# Changing a nanobody against a bacterial YchJ-like protein

A binder at this site had to cover greasy side chains while also satisfying the polar groups scattered among them. The surface, formed mostly by helices and loops, mixed leucine, valine and proline with hydroxyls, exposed backbone and acidic side chains. Burying nonpolar surface is generally favorable, but burying a polar group without a partner carries a cost.

The target was a bacterial YchJ-like middle NTF2-like domain-containing protein, and the sequence used may be one domain of it. All structures and binding outcomes described here were computed, and none was measured.

Target sequence: MSQCPCGSGKALDACCGPVLSGEVSAPTAEVLMRSRYCAFVTGAVDFLTESLHPAHRHDHDAAATRRWAEQSDWMGLEIVSIEAGGEGDEEGKVEFIATFKEKGMVRRHHEMSSFKKDQGRWYFVDGKMVLPETQVHEGPKVGRNDPCPCGSGKKFKKCCGR

Starting nanobody: QVQLVESGGGLVQAGGSLRLSCAASRRVLKYYTVAWFRQAPGKEREFVAKISPSDDTTTYGDSVKGRFTISRDNAEYLVYLQMDSLKPEDTAVYYCAATLSAKAGTRPEDYKYWGQGTQVTVSS

This is the structural model for those sequences.
Amino acid sequence: MSQCPCGSGKALDACCGPVLSGEVSAPTAEVLMRSRYCAFVTGAVDFLTESLHPAHRHDHDAAATRRWAEQSDWMGLEIVSIEAGGEGDEEGKVEFIATFKEKGMVRRHHEMSSFKKDQGRWYFVDGKMVLPETQVHEGPKVGRNDPCPCGSGKKFKKCCGR
Amino acid sequence: QVQLVESGGGLVQAGGSLRLSCAASRRVLKYYTVAWFRQAPGKEREFVAKISPSDDTTTYGDSVKGRFTISRDNAEYLVYLQMDSLKPEDTAVYYCAATLSAKAGTRPEDYKYWGQGTQVTVSS
């Protein structure tokens, strides 16, 4: 039995698999977040667009999101905190760290993601990067119209660059 | 999006063998039910074989049982279809298909991702 890449300890087909395949919808914001991470790991990247709230899709860069998923070796997911997002809630936030290797470099993506339920289905709304404690550097900067490094598929100016 | 590419097709005499390969762009096929389908001119797509993602349980269409073997490579990045004792009736375009659902059966609509197909022609 393949273990779910999200780190739940469950088999994939008992965890994120049915959500990714569309057999069931995510019952909580946390499950949706775990399933979105697994979309990156398994290459099921259409799920990322489908789970993005319709009102927030206009800034989605599907090609850039696909490149990020495909060019990275996904190494793990840690759920840091959860604020609401349960089965009876209408909104929720999930703070997580995804670890991945890109171009030979291990990177950590630390995000506070927001979710909301619309017509009984959970959607990803947006995310804010939780910046590392290091100071702002003069090094490379993400352009306003570049894909956001958080993995939302949004342009930087509409996501982490607000 | 899982991108599938078939290879290994070609012309072979009856009684011969071919091995088809299905590759994904990344090492992700271990998470997928993977199947081969084929389509002869003027016919509907026919299920050939499938392999389950966790235990490598295999299922074969009746017309190929005992002659064809589906398998994964050791790295679980490729899926093979070994075709032995080929017959002219095996002439078709062969498609690799994949889906995350462990419940995927023998119908083309069970599968979300498809390759472009590779031609296999078996001459008399």

Residues are numbered sequentially along each chain, without an antibody numbering scheme. In the starting model, the nanobody's CDR1 loop gathered around target T42, CDR2 touched the target's N-terminus, and CDR3 reached target D13, L20, E23 and T42. A script chose the changes, all of them in the nanobody. Each mutant was built from and compared with the baseline, meaning the best design up to that point.

Mutant 1. Y31R and Y32K replaced neighboring tyrosines in CDR1. Y31 had rested against target P5, L12, V41 and T42, while Y32 had leaned on T42 and hydrogen-bonded to its backbone. The mutant ranked far lower than the baseline. It could not be placed on the target with confidence, so its contacts were unknown. Flexible, charged side chains were probably poor substitutes for aromatic rings on this largely nonpolar patch.

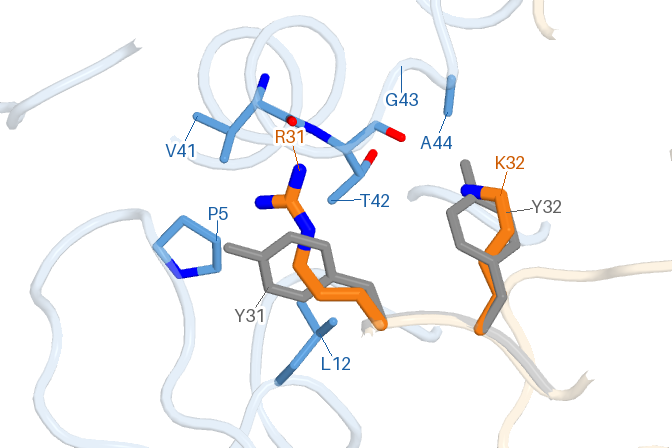
Y31R and Y32K, overlaid on the baseline pose near target P5, L12, V41 and T42, with old side chains in gray, new ones in orange and target residues in blue. These views use one predicted model apiece and draw its polar contacts as dashes; a bond that most other predictions lack is treated as absent in the text.

Mutant 2. Y32R in CDR1 was combined with L100D and K112R in CDR3. Y32 had held target T42, L100 had lain against target L20 and T42, and K112 had only grazed target D46 and E50. Predicted affinity decreased sharply, and no reliable binding arrangement emerged. Aspartate at 100 would have put a charge beside a leucine, where shedding its water is costly, although losing the Y32 ring could have mattered as much.

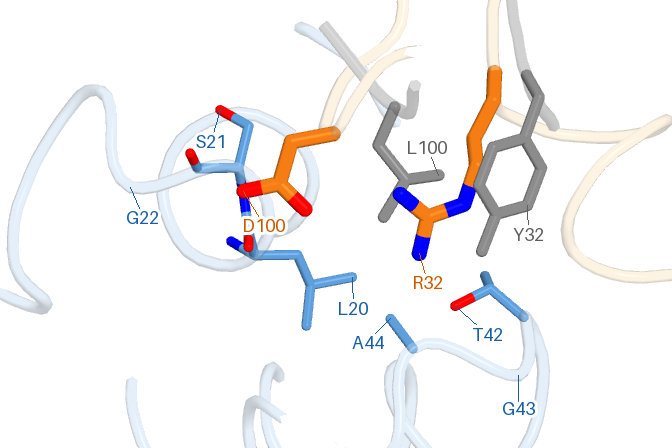
L100D and Y32R, superimposed on the baseline pose near target L20, S21 and T42.

Mutant 3. R26T, S54H and L100W altered all three CDRs. R26 had touched target E70, S54 had touched target M1, and L100 had covered part of target L20 and T42. The modelled interaction got much weaker, leaving the nanobody's position uncertain. Tryptophan kept position 100 hydrophobic but may have been too broad for the space, a possibility that could not be separated from the other changes.

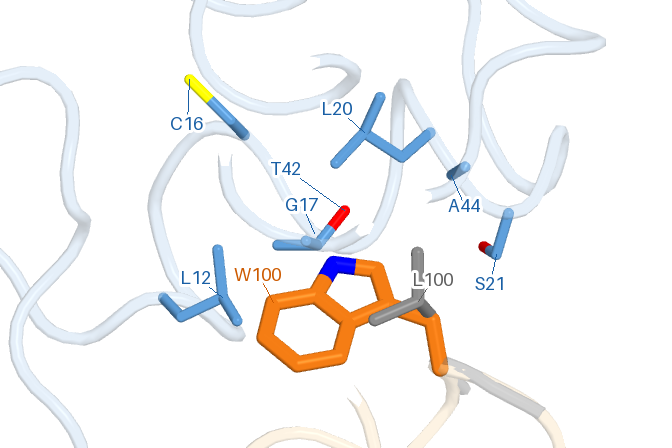
L100W, laid onto the baseline pose among target L12, G17, L20, S21 and T42.

Mutant 4. R26Y and S54L changed the residues that met target E70 and M1, and K103H replaced a CDR3 lysine at the fringe of target E23. This mutant ranked worse. Y26 found no lasting partner, L54 lay against target S2, and H103 remained marginal to E23. Nanobody R27 gained a hydrogen bond to the backbone of target E70, but nanobody Y31 lost contact with target L12. The gains at the edge may not have made up for looser packing around Y31.

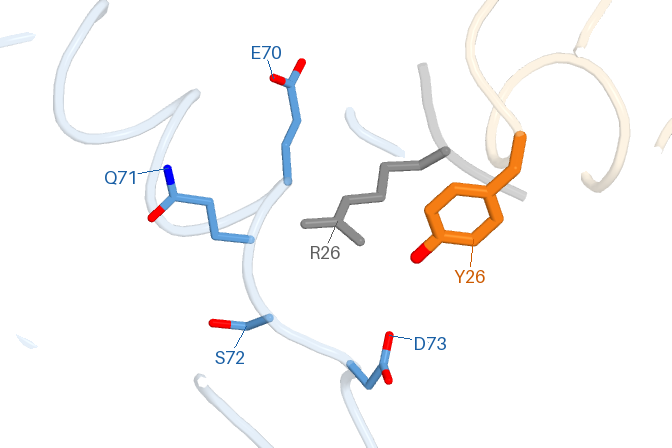
R26Y beside target E70, Q71, S72 and D73.

Mutant 5. V28T, P53W and K112A came together. V28 in CDR1 had sat against target T42, P53 in CDR2 had made no persistent contact, and K112 had brushed target D46 and E50. The design ranked far worse and gave no trustworthy model of the complex. Each change had a plausible cost: a hydroxyl in a packing position, a bulky ring in place of a loop-stiffening proline, and the loss of a positive charge near acidic residues.

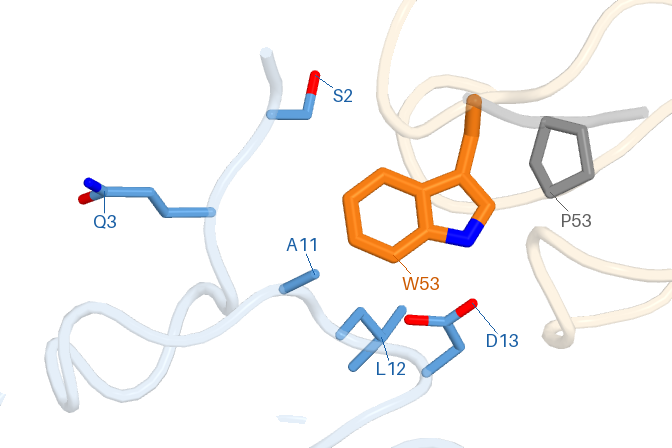
P53W near target S2, Q3, L12 and D13.

Mutant 6. Y31F removed the hydroxyl from the ring lying on target P5, L12, V41 and T42. Alongside it, S54Y enlarged the residue next to target M1, and S101G removed a CDR3 side chain that had hydrogen-bonded to target E23. Predicted affinity decreased, and the binding geometry was uncertain. Glycine would have given up that bond and made CDR3 more flexible, but the loss could not be assigned to a single change.

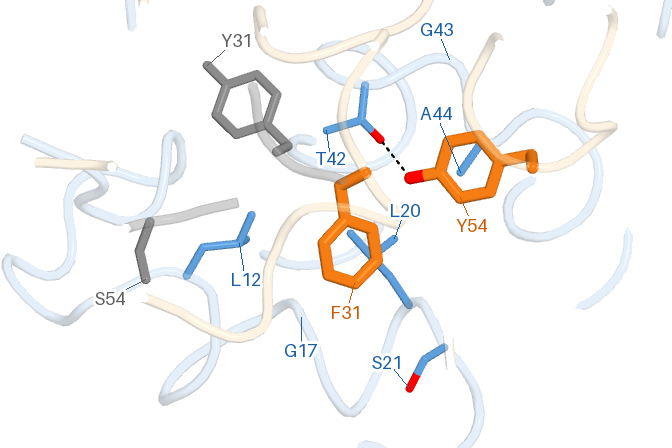
Y31F and S54Y, shown with target L12, L20, S21 and T42.

Mutant 7. K103R and K112Q changed CDR3 lysines that had only skimmed the target, K103 at E23 and K112 at D46 and E50. The modelled interaction became far weaker, with no dependable placement. Such light contacts did not explain so large an effect. Charge attraction acts beyond direct contact, however, so neutralizing position 112 may have contributed.

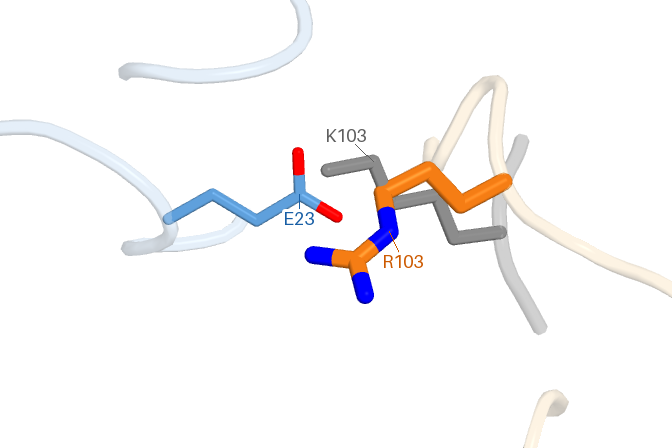
K103R near target E23.

Mutant 8. V28L and Y31H in CDR1 were joined by A102L in CDR3. V28 had touched target T42, Y31 had spanned target P5, L12, V41 and T42, and A102 had sat against target D13. The ranking fell far below the baseline's, and the complex could not be modelled confidently. Histidine offered a smaller, more polar ring to a nonpolar patch, while either leucine may have crowded a space that had held a shorter side chain.

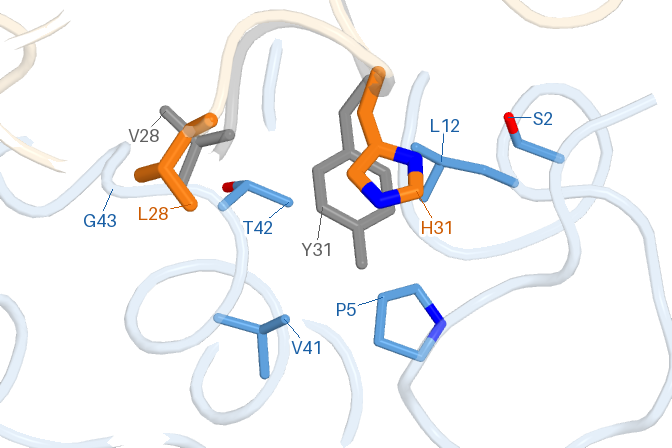
Y31H and V28L, overlaid on the baseline pose near target P5, L12, V41 and T42.

Mutant 9. V28T and K112A were repeated without P53W, again changing the valine against target T42 and the lysine near target D46 and E50. This pair ranked much lower than the baseline and had no well-defined position on the target. The tryptophan in mutant 5 was therefore not needed for a large loss. Whether the added polarity at 28 or the missing charge at 112 mattered more remained open.

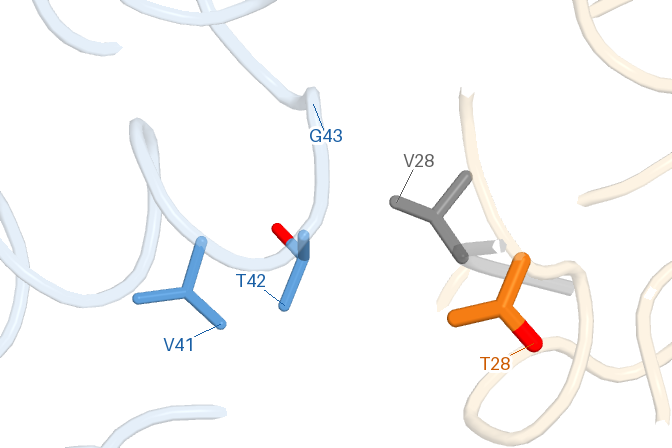
V28T, superimposed on the baseline pose beside target V41, T42 and G43.

Mutant 10. R26Y, K30H and Y32W all fell in CDR1. R26 had contacted target E70, K30 had lacked a regular partner, and Y32 had both packed against and hydrogen-bonded to target T42. There was a large decrease in predicted affinity, and no convincing arrangement was found. Tryptophan is aromatic, but its different shape and donor position may have prevented it from reproducing the tyrosine's bond to the target backbone.

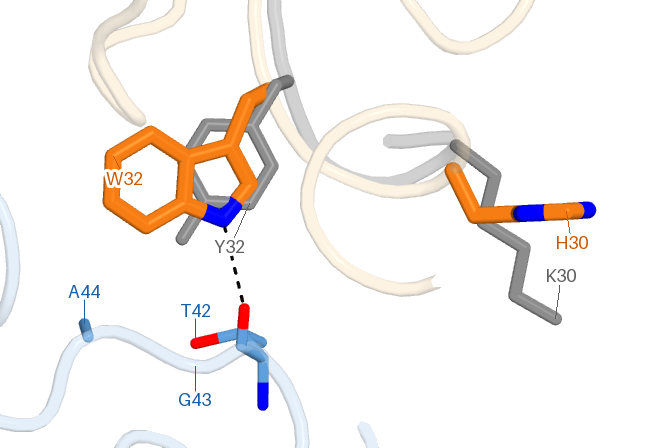
Y32W and K30H near target T42, G43 and A44.

Mutant 11. R26K and Y31W in CDR1 were combined with T99I in CDR3. R26 had touched target E70, Y31 had covered target P5, L12, V41 and T42, and T99 had made no consistent contact. The mutant ranked higher and became the baseline, carrying all three changes forward. W31 lay against target S2, P5, L12 and T42, I99 lightly touched target S21, and K26 had no stable partner. Nanobody L100 now also reached target L12, and the backbones of nanobody A102 and K103 hydrogen-bonded to target D13. The broader ring may have covered the nonpolar patch better while CDR3 settled closer, though no change was tested alone.

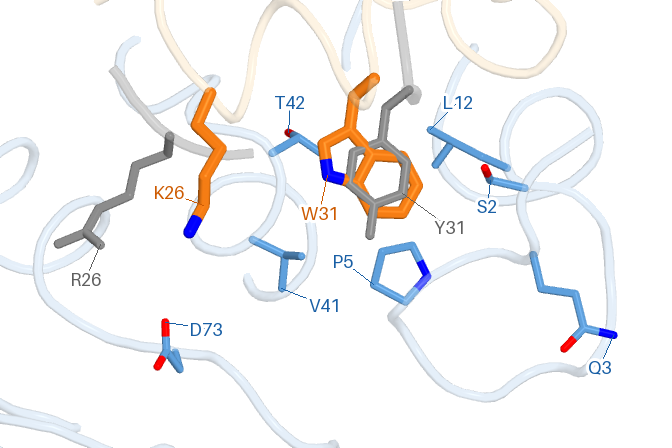
Y31W and R26K, shown with target S2, P5, L12, T42 and D73.

Mutant 12. W31F shrank the ring lying on target S2, P5, L12 and T42. K112D reversed the charge of a lysine that, in the new baseline, formed salt bridges with target D46 and E50. The modelled interaction got far weaker, and the nanobody's placement became unreliable. Aspartate would be expected to repel those acidic residues, and phenylalanine offered less surface than tryptophan, so both changes may have contributed.

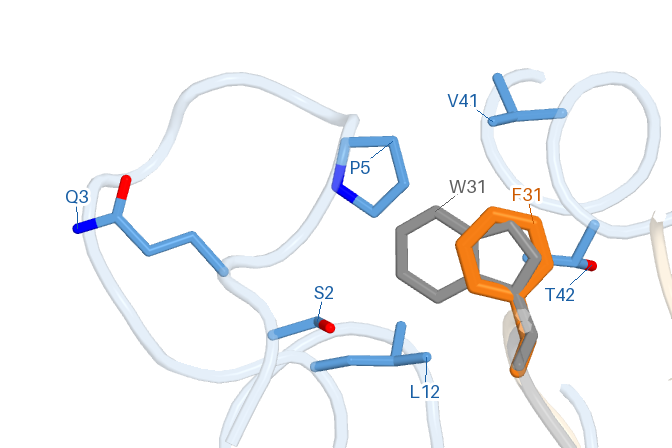
W31F, laid onto the baseline pose near target S2, P5, L12 and T42.

Mutant 13. A102G, K103G and K112L were all in CDR3. A102 had touched target M1, the backbones of A102 and K103 had bonded to target D13, and K112 had paired with target D46 and E50. The result ranked far worse, without a credible model of its contacts. Leucine could not form the salt bridges, and adjacent glycines may have loosened the loop. Arginine, alanine, glutamine, aspartate and leucine at 112 had now all accompanied large losses, always alongside other changes.

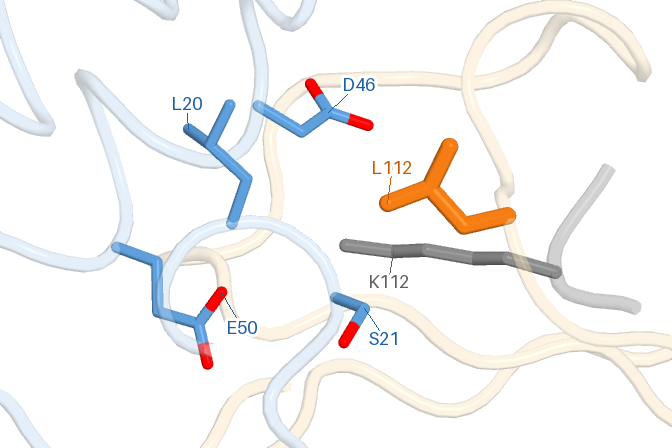
K112L near target D46 and E50.

Mutant 14. L100I changed the branching of the side chain against target L12, L20 and T42. A102G removed the methyl group from a residue that had touched target M1 and bonded through its backbone to target D13. Predicted affinity increased, and both changes passed into a new baseline. I100 kept the leucine's partners and added target G17 and S21. G102 retained the bond to D13 but no longer touched M1, and nanobody K103 lost its bond to D13. Isoleucine probably fitted the space better, although glycine may also have helped the loop adjust. Glycine at 102 was evidently tolerated here, suggesting that the other changes in mutant 13 had caused that loss.

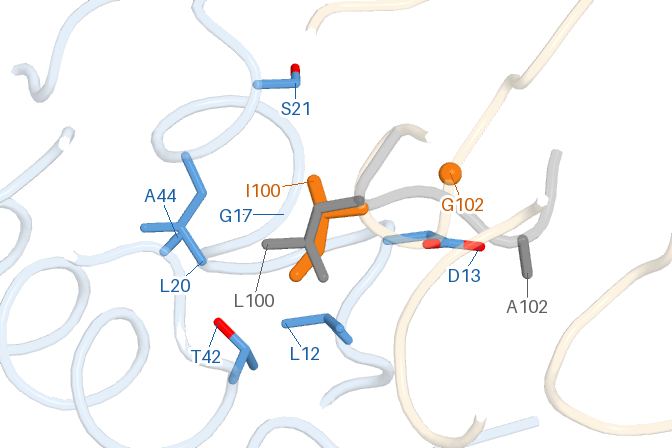
L100I and A102G among target L12, D13, G17, L20, S21 and T42.

Mutant 15. Y32H replaced the tyrosine anchored on target T42, and G102S added a side chain where the nanobody's backbone bonded to target D13. The mutant ranked far lower. H32 lost the hydrogen bond and only grazed T42. S102 kept the backbone bond, added another hydrogen bond to D13 and touched target M1, but neighboring nanobody S101 lost the bond it had by then formed with D13. Since one serine had in effect taken over from another, the weakened contact with T42 was the likelier cause.

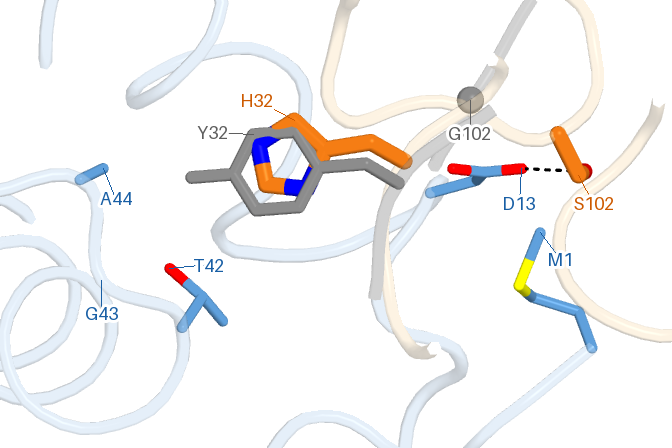
G102S and Y32H, shown with target M1, D13 and T42.

Mutant 16. S101T, G102R and Y113W changed CDR3. S101 and the G102 backbone had hydrogen-bonded to target D13, while Y113 had rested against and hydrogen-bonded to target D46. The modelled interaction weakened greatly, and no binding mode could be trusted. Arginine might seem a natural partner for aspartate, but its bulk, or the added methyl at 101, may have disturbed the close approach to D13. Tryptophan also lacked the Y113 hydroxyl.

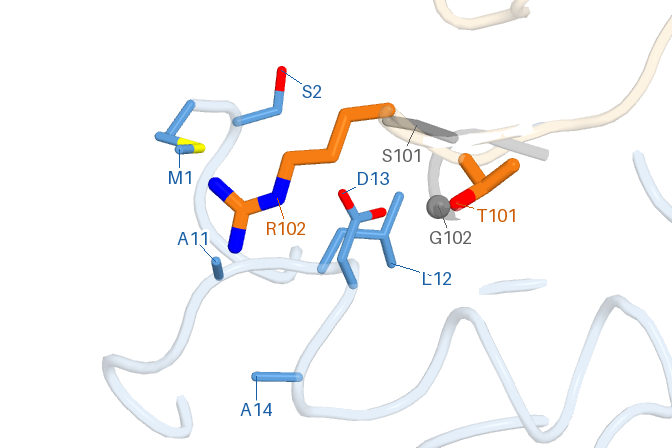
G102R and S101T, overlaid on the baseline pose near target M1, L12, D13 and A14.

The best design overall was mutant 14, which carried R26K, Y31W, T99I, L100I and A102G. It ranked far better than the starting nanobody, and its interface was predicted with moderate confidence.

Final nanobody: QVQLVESGGGLVQAGGSLRLSCAASKRVLKWYTVAWFRQAPGKEREFVAKISPSDDTTTYGDSVKGRFTISRDNAEYLVYLQMDSLKPEDTAVYYCAAIISGKAGTRPEDYKYWGQGTQVTVSS

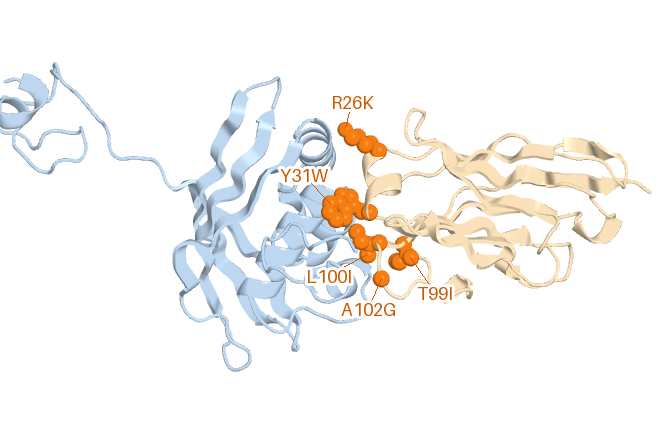
The whole final complex, with the target in pale blue, the nanobody in pale orange and side chains that differ from the start as orange spheres.

The predictions favored a binder that covered the target's nonpolar surface around L12 and T42. A broad aromatic residue suited nanobody position 31, where tryptophan lay over target S2, P5, L12, V41 and T42. A medium-sized branched aliphatic suited position 100, where isoleucine met target L12, G17, L20, S21 and T42, with nanobody I99 beside it against S21. Position 32 favored tyrosine, which both packed against target T42 and bonded to its backbone.

Polar contacts surrounded this center. Nanobody R27, which was never varied, bonded to the backbone of target V41, A69, E70 and S72. Small residues at nanobody positions 101 and 102, serine and glycine, met target D13. Nanobody K112 paired with target D46 and E50, and Y113 bonded to D46.

The predictions disfavored charged or smaller residues at 31, charge or great bulk at 100, large side chains at 102, and every replacement tried for V28, Y32 or K112. Because every mutant combined changes, these preferences remained inferences about what the modelled site accepted.